The surface of the phosphocarrier protein HPr (from Clostridia) that the binder covers is formed by two short helical stretches and the loops beside them. Its middle is largely apolar, and two arginines lie toward one side. HPr relays phosphate in bacterial sugar uptake through a histidine, which also lies on this surface. The binder is a 92-residue helical minibinder. The structures and binding effects described here, however plausible, were computed, not measured.

Target sequence: MKNLEIELTNETGLHARPASLFIREASKYTSDIVVVKDGTEYNGKSIMGILSMGATKGDKLNIKIDGSDEEEAYEGLKNLFENEIK

Starting design: MSEEERLKRFARKFRRAVKIVMKNPELEEAAIDELEEEFEKIVKDPEALQLFLKFLKEELKDDSEEFVEAAKTLFEPMFFKVMEEIEKRESQ

Predicted complex (target, then binder):
Amino acid sequence: MKNLEIELTNETGLHARPASLFIREASKYTSDIVVVKDGTEYNGKSIMGILSMGATKGDKLNIKIDGSDEEEAYEGLKNLFENEIK
Amino acid sequence: MSEEERLKRFARKFRRAVKIVMKNPELEEAAIDELEEEFEKIVKDPEALQLFLKFLKEELKDDSEEFVEAAKTLFEPMFFKVMEEIEKRESQ
Repeated sequence: MKNLEIELTNETGLHARPASLFIREASKYTSDIVVVKDGTEYNGKSIMGILSMGATKGDKLNIKIDGSDEEEAYEGLKNLFENEIK
Repeated sequence: MSEEERLKRFARKFRRAVKIVMKNPELEEAAIDELEEEFEKIVKDPEALQLFLKFLKEELKDDSEEFVEAAKTLFEPMFFKVMEEIEKRESQ
């Protein structure tokens, strides 16, 4: 299991377009991906779940990644937040 | 009608579409077509989208897990269809 800790720095957080990018990236991997915000777990491969999370700038997320490709998923999602959602 | 009342009404409309599609899976595309114009306006407005999702959660709070899963199954293709249309217009 891998844990990716992210603080959202973009103005819109995980609204429509950033959430779309997140789901497209997360769906590349067979690993289970769970996003934790304020102690609540959200399915990282569910667009409705991710949008419903209401994550905004400054929110801290812990992304739990568990599966055979968890290392690739960790690096892919880390890169997404560092380079594409910003 | 206030924006809040419009979004509550749309959440109820979406819930009704879920009922229809659960009983008639072949109507999914038609249901999406019915909803997509208004949903596109909601998606383009971050505050409207968050408020709609809040009202939808309230509409679904007493529904079965099966019904909630059906709602997610209808929401996803509708959302990505709308995002594709938005991206197409922005690229032209």

The target's Ala16, Ser20, Ile23, Ile47, Met48 and Leu51 supplied most of the covered surface, with His15 at one edge and Arg17 and Arg24 at another. Against them the starting design placed helices 3 and 4. Phe75, Phe79 and Phe80 of helix 4 formed the core of the contact, Leu53 and Leu56 of helix 3 lay against target Leu51 and Met48, and binder Glu87 formed salt bridges with both arginines. Each variant below was compared with the parent, the best design up to that point.

**Variant 1: glutamate 76 to valine**

The substitution of glutamate 76 to valine, in helix 4, was expected to give a weaker binder than the parent. Glu76 lay against target Ile47, and Val76 did the same. Valine might seem the more natural partner for isoleucine, but the contacts do not explain why it scored lower. The parent was unchanged.

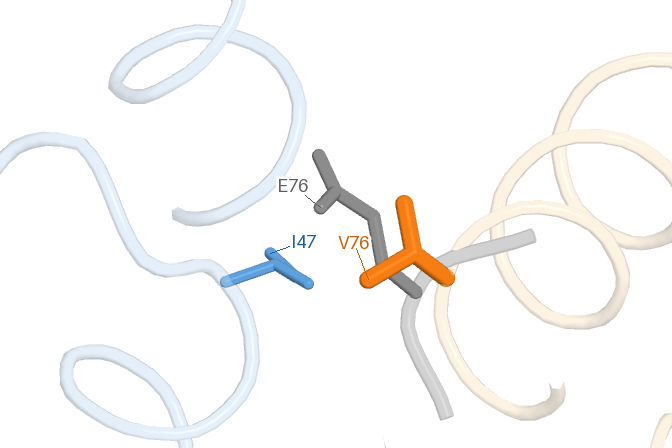
Binder glutamate 76 to valine beside target Ile47, with the old side chain in gray, the new one in orange and the target residue in blue. Here and below, any dashes link polar atoms that lie close in one sampled model; some don't hold up in repeat predictions, and the text doesn't count them.

**Variant 2: glutamine 50 to phenylalanine, phenylalanine 80 to valine**

This variant combined glutamine 50 to phenylalanine in helix 3 with phenylalanine 80 to valine in helix 4, and was a far poorer predicted binder. In the parent, the Gln50 side chain hydrogen-bonded to the backbone of target Leu51, while Phe80 covered target Ser20, Ile23 and Ile47. The variant's complex was not modelled reliably, so its new contacts cannot be read. One substitution gave up a polar side chain and the other an aromatic ring, and the two effects cannot be separated. The parent was kept.

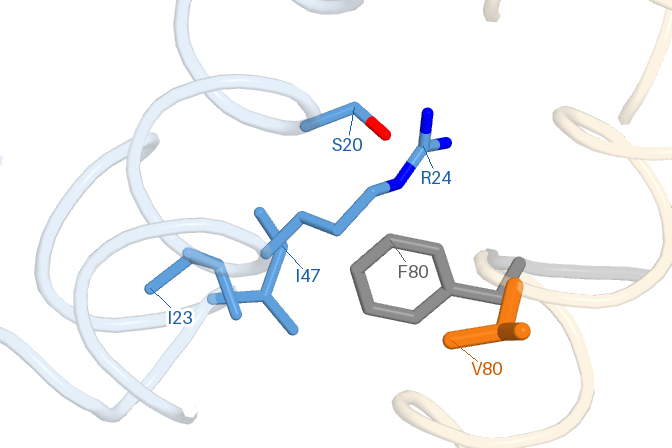
Binder phenylalanine 80 to valine, near target Ser20, Ile23, Arg24 and Ile47.

**Variant 3: proline 46 to leucine, leucine 49 to tryptophan**

Proline 46 to leucine and leucine 49 to tryptophan, both in helix 3, were together computed to be strongly unfavorable. Pro46 had rested on target His15, and Leu49 had only grazed target Ala16 and Leu51. Again the model gave no dependable placement of the complex. Both new side chains are larger, so crowding is a possible cause, but neither substitution can be singled out. The parent still stood.

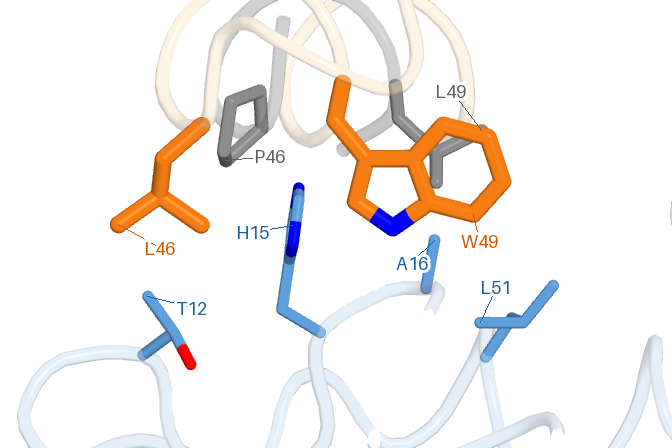
Binder proline 46 to leucine and leucine 49 to tryptophan, near target Thr12, His15, Ala16 and Leu51.

**Variant 4: lysine 72 to alanine**

Lysine 72 to alanine, in helix 4, was expected to help, and the variant was a better predicted binder than the parent. Lys72 had lain against target Met48, and the much smaller Ala72 still did, although binder Leu56 lost its firm contact with the same methionine. A plausible reason is that a small, uncharged side chain suits the apolar Met48 better than a charged one. Alanine 72 was carried forward in the new parent.

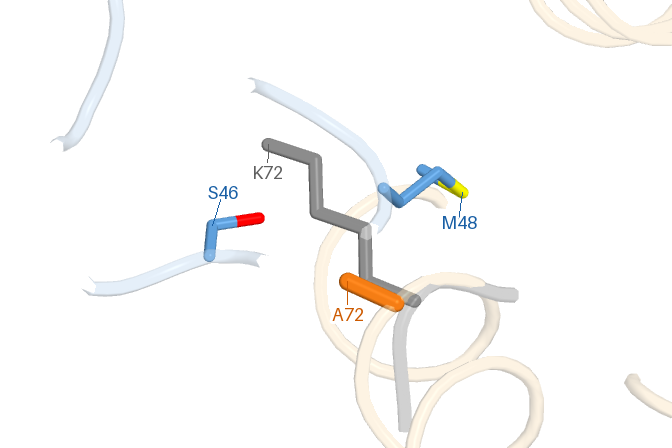
Binder lysine 72 to alanine, near target Ser46 and Met48.

**Variant 5: leucine 56 to tyrosine, phenylalanine 79 to tryptophan**

With leucine 56 to tyrosine in helix 3 and phenylalanine 79 to tryptophan in helix 4, the variant was far inferior to the parent by the score. The contacts alone would have suggested otherwise. Tyr56 lay against target Met48, which Leu56 had only brushed, and Trp79 kept Phe79's contacts with target Ala16, Ile47 and Leu51 while adding a hydrogen bond to Ser20. The added bulk may have cost more than these contacts returned, but which substitution did the harm is unknown. Neither was retained.

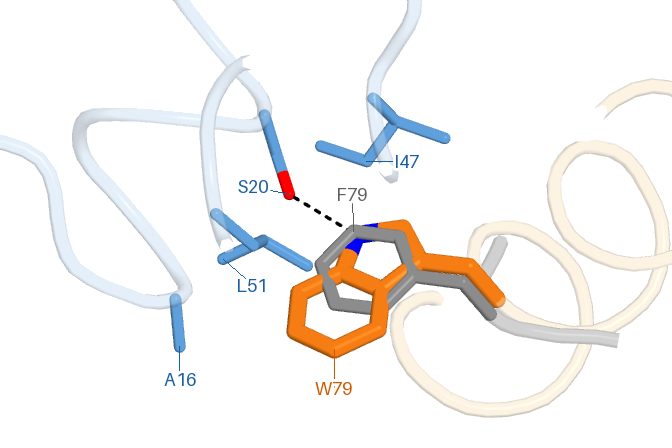
Binder phenylalanine 79 to tryptophan, near target Ala16, Ser20, Ile47 and Leu51.

**Variant 6: valine 43 to leucine**

Valine 43 to leucine, in helix 2, left predicted binding about level with the parent. Val43 had barely reached target Ala16. In the variant, the backbone of residue 43 hydrogen-bonded to target His15, and binder Phe79 also came to rest on target Ser20. These modest gains did not register as stronger predicted binding, and valine 43 stayed in the parent.

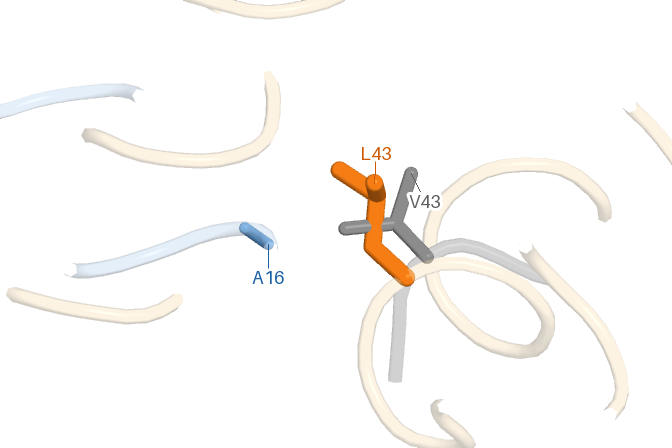
Binder valine 43 to leucine, near target Ala16.

**Variant 7: phenylalanine 80 to glutamine**

Phenylalanine 80 to glutamine, in helix 4, was computed to be highly unfavorable. In the parent, Phe80 covered target Ser20, Ile23, Arg24 and Ile47, whereas Gln80 held no lasting contact with the target. The likely reason is polarity: glutamine's amide is a poor substitute for an aromatic ring against a largely apolar patch. Phenylalanine 80 remained.

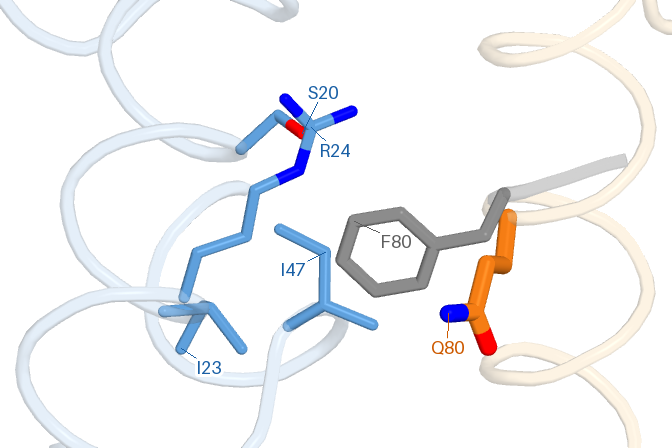
Binder phenylalanine 80 to glutamine, near target Ser20, Ile23, Arg24 and Ile47.

**Variant 8: phenylalanine 80 to tryptophan**

When phenylalanine 80 was changed to tryptophan, the variant was a poorer predicted binder, though the drop was smaller than with glutamine. Trp80 touched the same four target residues as Phe80: Ser20, Ile23, Arg24 and Ile47. Elsewhere, binder Met83 lost its contact with target Ala16. Tryptophan's larger ring system may have fitted less comfortably, displacing its neighbors slightly. The parent was unchanged.

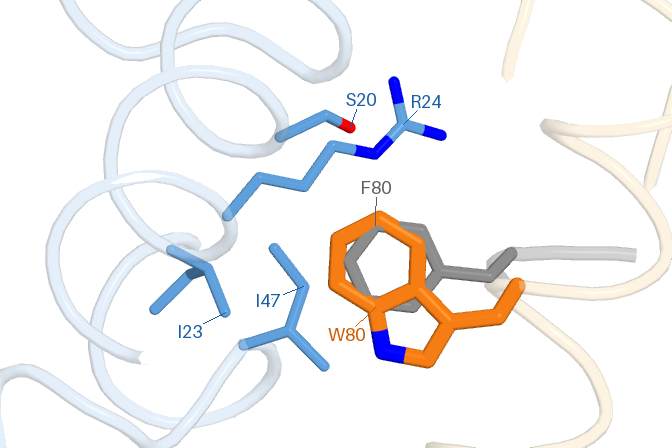
Binder phenylalanine 80 to tryptophan, near target Ser20, Ile23, Arg24 and Ile47.

**Variant 9: valine 43 to leucine, lysine 44 to phenylalanine**

Valine 43 to leucine, at the end of helix 2, was paired with lysine 44 to phenylalanine in the loop that follows, and the pair was expected to make a stronger binder. Leu43 now lay firmly against target Ala16. Phe44 covered target Ala16 and Arg17, where Lys44 had made no lasting contact, and binder Phe79 also reached target Ser20. Since leucine 43 alone had changed little, the gain points to phenylalanine 44, at least when leucine 43 is beside it. Both substitutions entered the new parent.

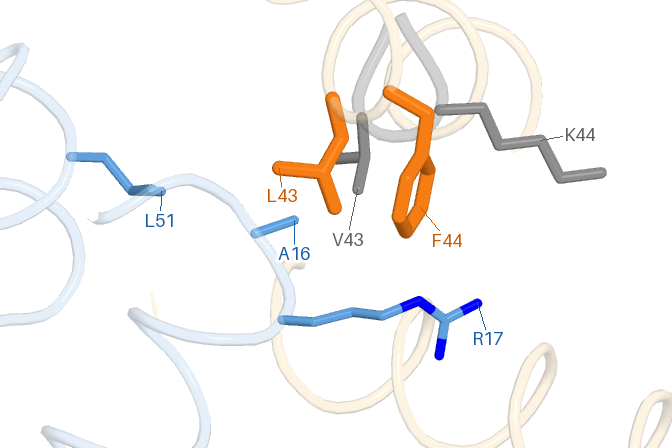
Binder valine 43 to leucine and lysine 44 to phenylalanine, near target Ala16, Arg17 and Leu51.

**Variant 10: leucine 53 to glycine, glutamate 90 to tyrosine**

Leucine 53 to glycine in helix 3 and glutamate 90 to tyrosine in helix 4 gave a far weaker predicted binder. Leu53 had rested on target Leu51, which Gly53 merely grazed, and Glu90 had formed a salt bridge with target Arg17, which Tyr90 did not replace. Binder Gln50, Phe44 and Phe80 each lost a contact as well. New contacts from binder Leu56 and Leu60 to target Met48, and from Lys57 to target Tyr42, did not compensate. Losing an apolar side chain and a negative charge could each have hurt, and their shares are unknown. The parent was kept.

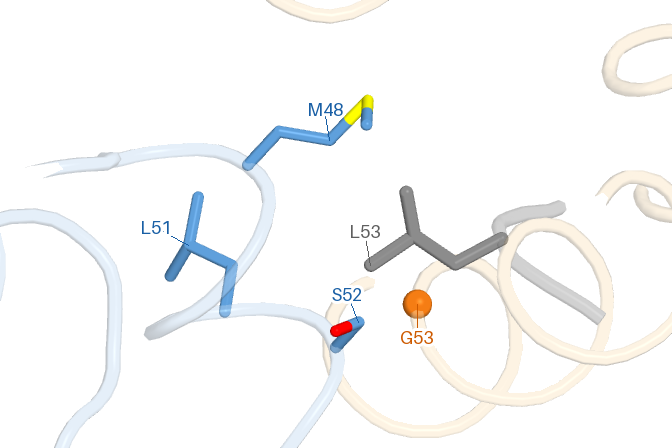
Binder leucine 53 to glycine, near target Met48, Leu51 and Ser52.

**Variant 11: proline 46 to serine, lysine 88 to arginine**

Proline 46 to serine in helix 3, together with lysine 88 to arginine in helix 4, was computed to be favorable. The contacts do not show why. Ser46 only skimmed target His15, where Pro46 had rested, neither Lys88 nor Arg88 held the target, and binder Met83 lost its contact with target Ala16. The benefit may come from something other than direct contact, and it cannot be assigned to either substitution. Serine 46 and arginine 88 were both carried into the new parent.

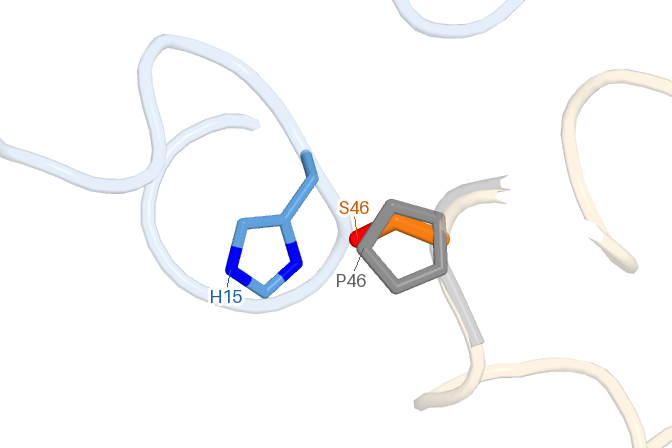
Binder proline 46 to serine, near target His15.

**Variant 12: aspartate 33 to asparagine, leucine 51 to isoleucine**

Combining aspartate 33 to asparagine in helix 2 with leucine 51 to isoleucine in helix 3 was expected to hurt, and the variant fell below the parent. Neither binder residue held the target before or after the change, so the interface offers no explanation, and this pair alone cannot show which substitution was responsible. The parent stood.

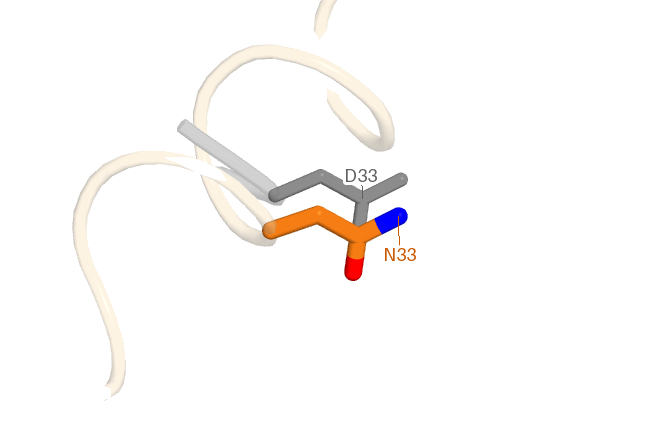
Binder aspartate 33 to asparagine, with no target residue close enough to be drawn.

**Variant 13: lysine 57 to histidine**

Lysine 57 to histidine, in helix 3, made no real difference to predicted binding. Neither side chain held a lasting contact with the target, which is consistent with the flat result. Lysine 57 was retained.

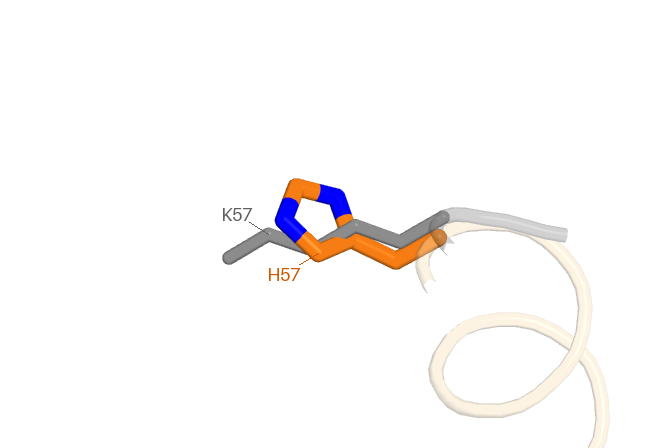
Binder lysine 57 to histidine, with no target residue close enough to be drawn.

**Variant 14: aspartate 62 to asparagine, phenylalanine 80 to tryptophan**

Aspartate 62 to asparagine, in a loop, was joined to phenylalanine 80 to tryptophan in helix 4, and the variant was inferior to the parent by the score. Residue 62 was away from the target in both designs. Trp80 kept Phe80's contacts with target Ser20, Ile23 and Arg24, and binder Leu56 gained one with target Met48. The result agrees with the earlier tryptophan 80 variant, where the larger ring also brought no benefit, although asparagine 62 was not tested alone. Neither change was kept.

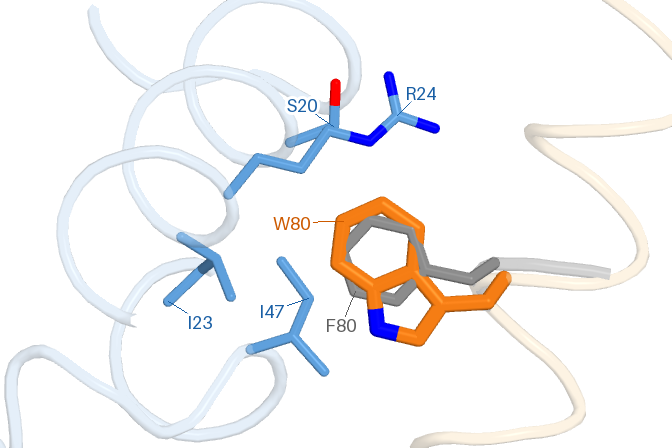
Binder phenylalanine 80 to tryptophan in the later parent, near target Ser20, Ile23, Arg24 and Ile47.

**Variant 15: leucine 51 to isoleucine**

Leucine 51 to isoleucine, now on its own in helix 3, was expected to weaken binding. Binder residue 51 did not hold the target in either form, and binder Met83 even regained its contact with target Ala16. The cause may therefore lie within the binder, where isoleucine's different shape could disturb the packing between helices. Leucine 51 stayed.

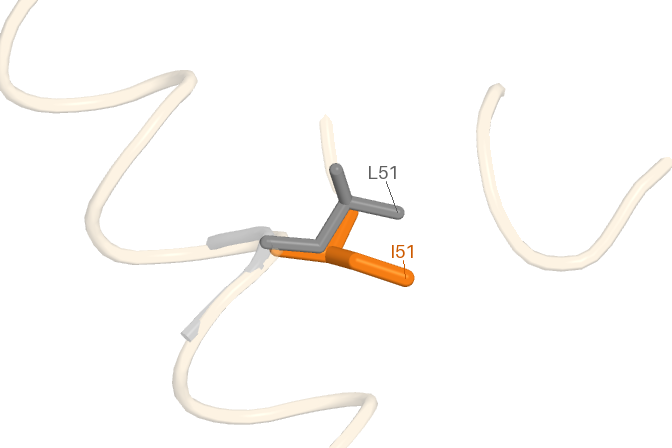
Binder leucine 51 to isoleucine, with no target residue close enough to be drawn.

**Variant 16: aspartate 33 to asparagine**

Aspartate 33 to asparagine, alone in helix 2, was predicted to bind about as well as the parent. The residue had no lasting contact with the target in either form. Together with the preceding variant, this suggests that isoleucine 51 accounted for most of the loss when the two were combined. Aspartate 33 was retained.

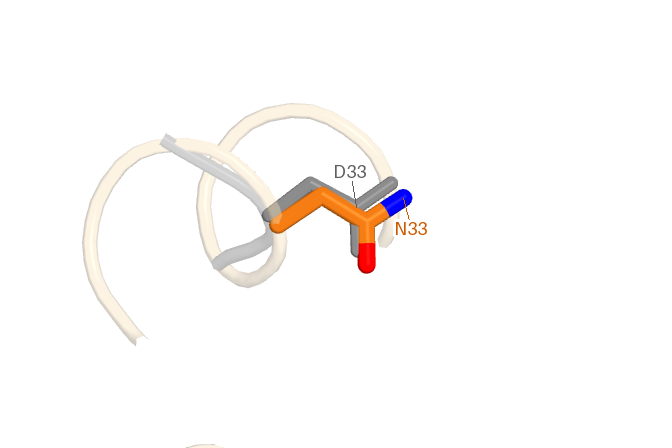
Binder aspartate 33 to asparagine on its own, with no target residue close enough to be drawn.

**Variant 17: phenylalanine 79 to tyrosine, phenylalanine 80 to valine**

Changing phenylalanine 79 to tyrosine and phenylalanine 80 to valine, neighbors in helix 4, produced a far poorer predicted binder. Tyr79 still lay against target Ser20, Ile47 and Leu51, and its side chain hydrogen-bonded to the backbone of target Ala16 and Ser20. Val80, however, lost all of Phe80's lasting contacts with target Ser20, Ile23 and Arg24. Valine is probably too small to fill the place of the ring, though tyrosine 79 may also have contributed. The parent was unchanged.

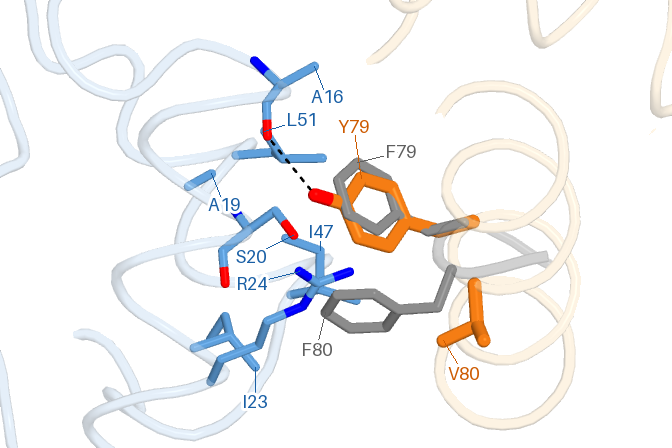
Binder phenylalanine 79 to tyrosine and phenylalanine 80 to valine, near target Ala16, Ala19, Ser20, Ile23, Arg24, Ile47 and Leu51.

**Variant 18: phenylalanine 44 to glutamate, alanine 72 to glutamate**

Phenylalanine 44 to glutamate in the loop, with alanine 72 to glutamate in helix 4, was computed to be unfavorable. Glu44 lost Phe44's contacts with target Ala16 and Arg17, and binder Leu43 also came away from Ala16. Glu72 hydrogen-bonded to target Ser46 and lay against Met48, while binder Met83 regained Ala16. These gains did not offset the loss, perhaps because a charged side chain cannot replace the aromatic surface at position 44. The two effects were not separated, and neither substitution was kept.

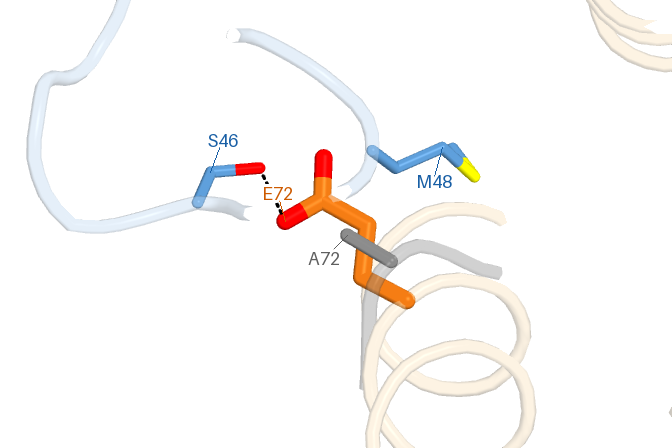
Binder alanine 72 to glutamate, near target Ser46 and Met48.

**The best design**

The best design was the parent established by variant 11. It carried leucine 43, phenylalanine 44, serine 46, alanine 72 and arginine 88, and was expected to be a far stronger binder than the starting design.

Final design: MSEEERLKRFARKFRRAVKIVMKNPELEEAAIDELEEEFEKILFDSEALQLFLKFLKEELKDDSEEFVEAAATLFEPMFFKVMEEIERRESQ

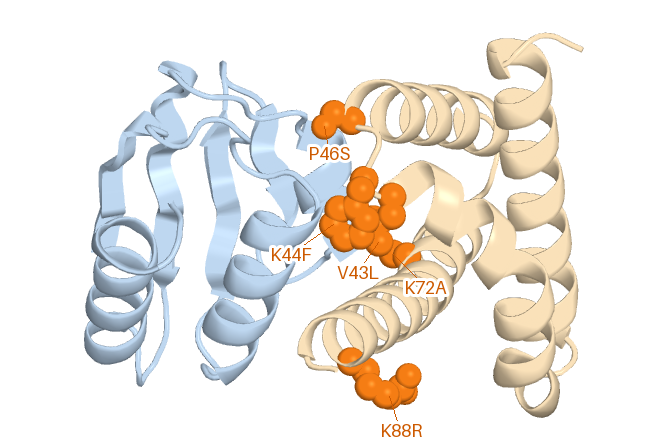
The whole final complex, with the target in pale blue, the binder in pale orange and the side chains that differ from the start as orange spheres.

**What the surface asks of a binder**

The predictions favored an apolar, aromatic center on helix 4. Phe75, Phe79 and Phe80 together covered target Ala16, Ser20, Ile23, Arg24, Ile47, Met48 and Leu51. Position 80 was the best tested: phenylalanine was preferred to tryptophan, and glutamine was much worse. Valine there appeared only in pairs that scored far lower. Tryptophan and tyrosine at position 79 also appeared only in poor pairs, so phenylalanine is the safer choice there, not a proven need. Position 75 was never varied.

Around target Ala16 and Arg17, the predictions favored leucine 43 with phenylalanine 44. On helix 3, Leu49 and Leu53 offered apolar contact to target Leu51, and the Gln50 side chain hydrogen-bonded to its backbone. Changes at these three positions were tested only in combination, so their separate worth remains open. Near target Met48, small, uncharged alanine 72 was favored over lysine.

At the arginine side, negative charge suits the target: in the final model, binder Glu87 paired with Arg24 and Glu90 with Arg17. Glu76 was also preferred to valine, for reasons the contacts do not reveal.

The predictions advise against polar or undersized side chains at position 80, and against assuming that a larger ring or an extra hydrogen bond will help. Residues away from the target also deserve care, since leucine 51 of the binder was preferred to isoleucine without touching HPr, whereas positions 33 and 57 tolerated the changes tried.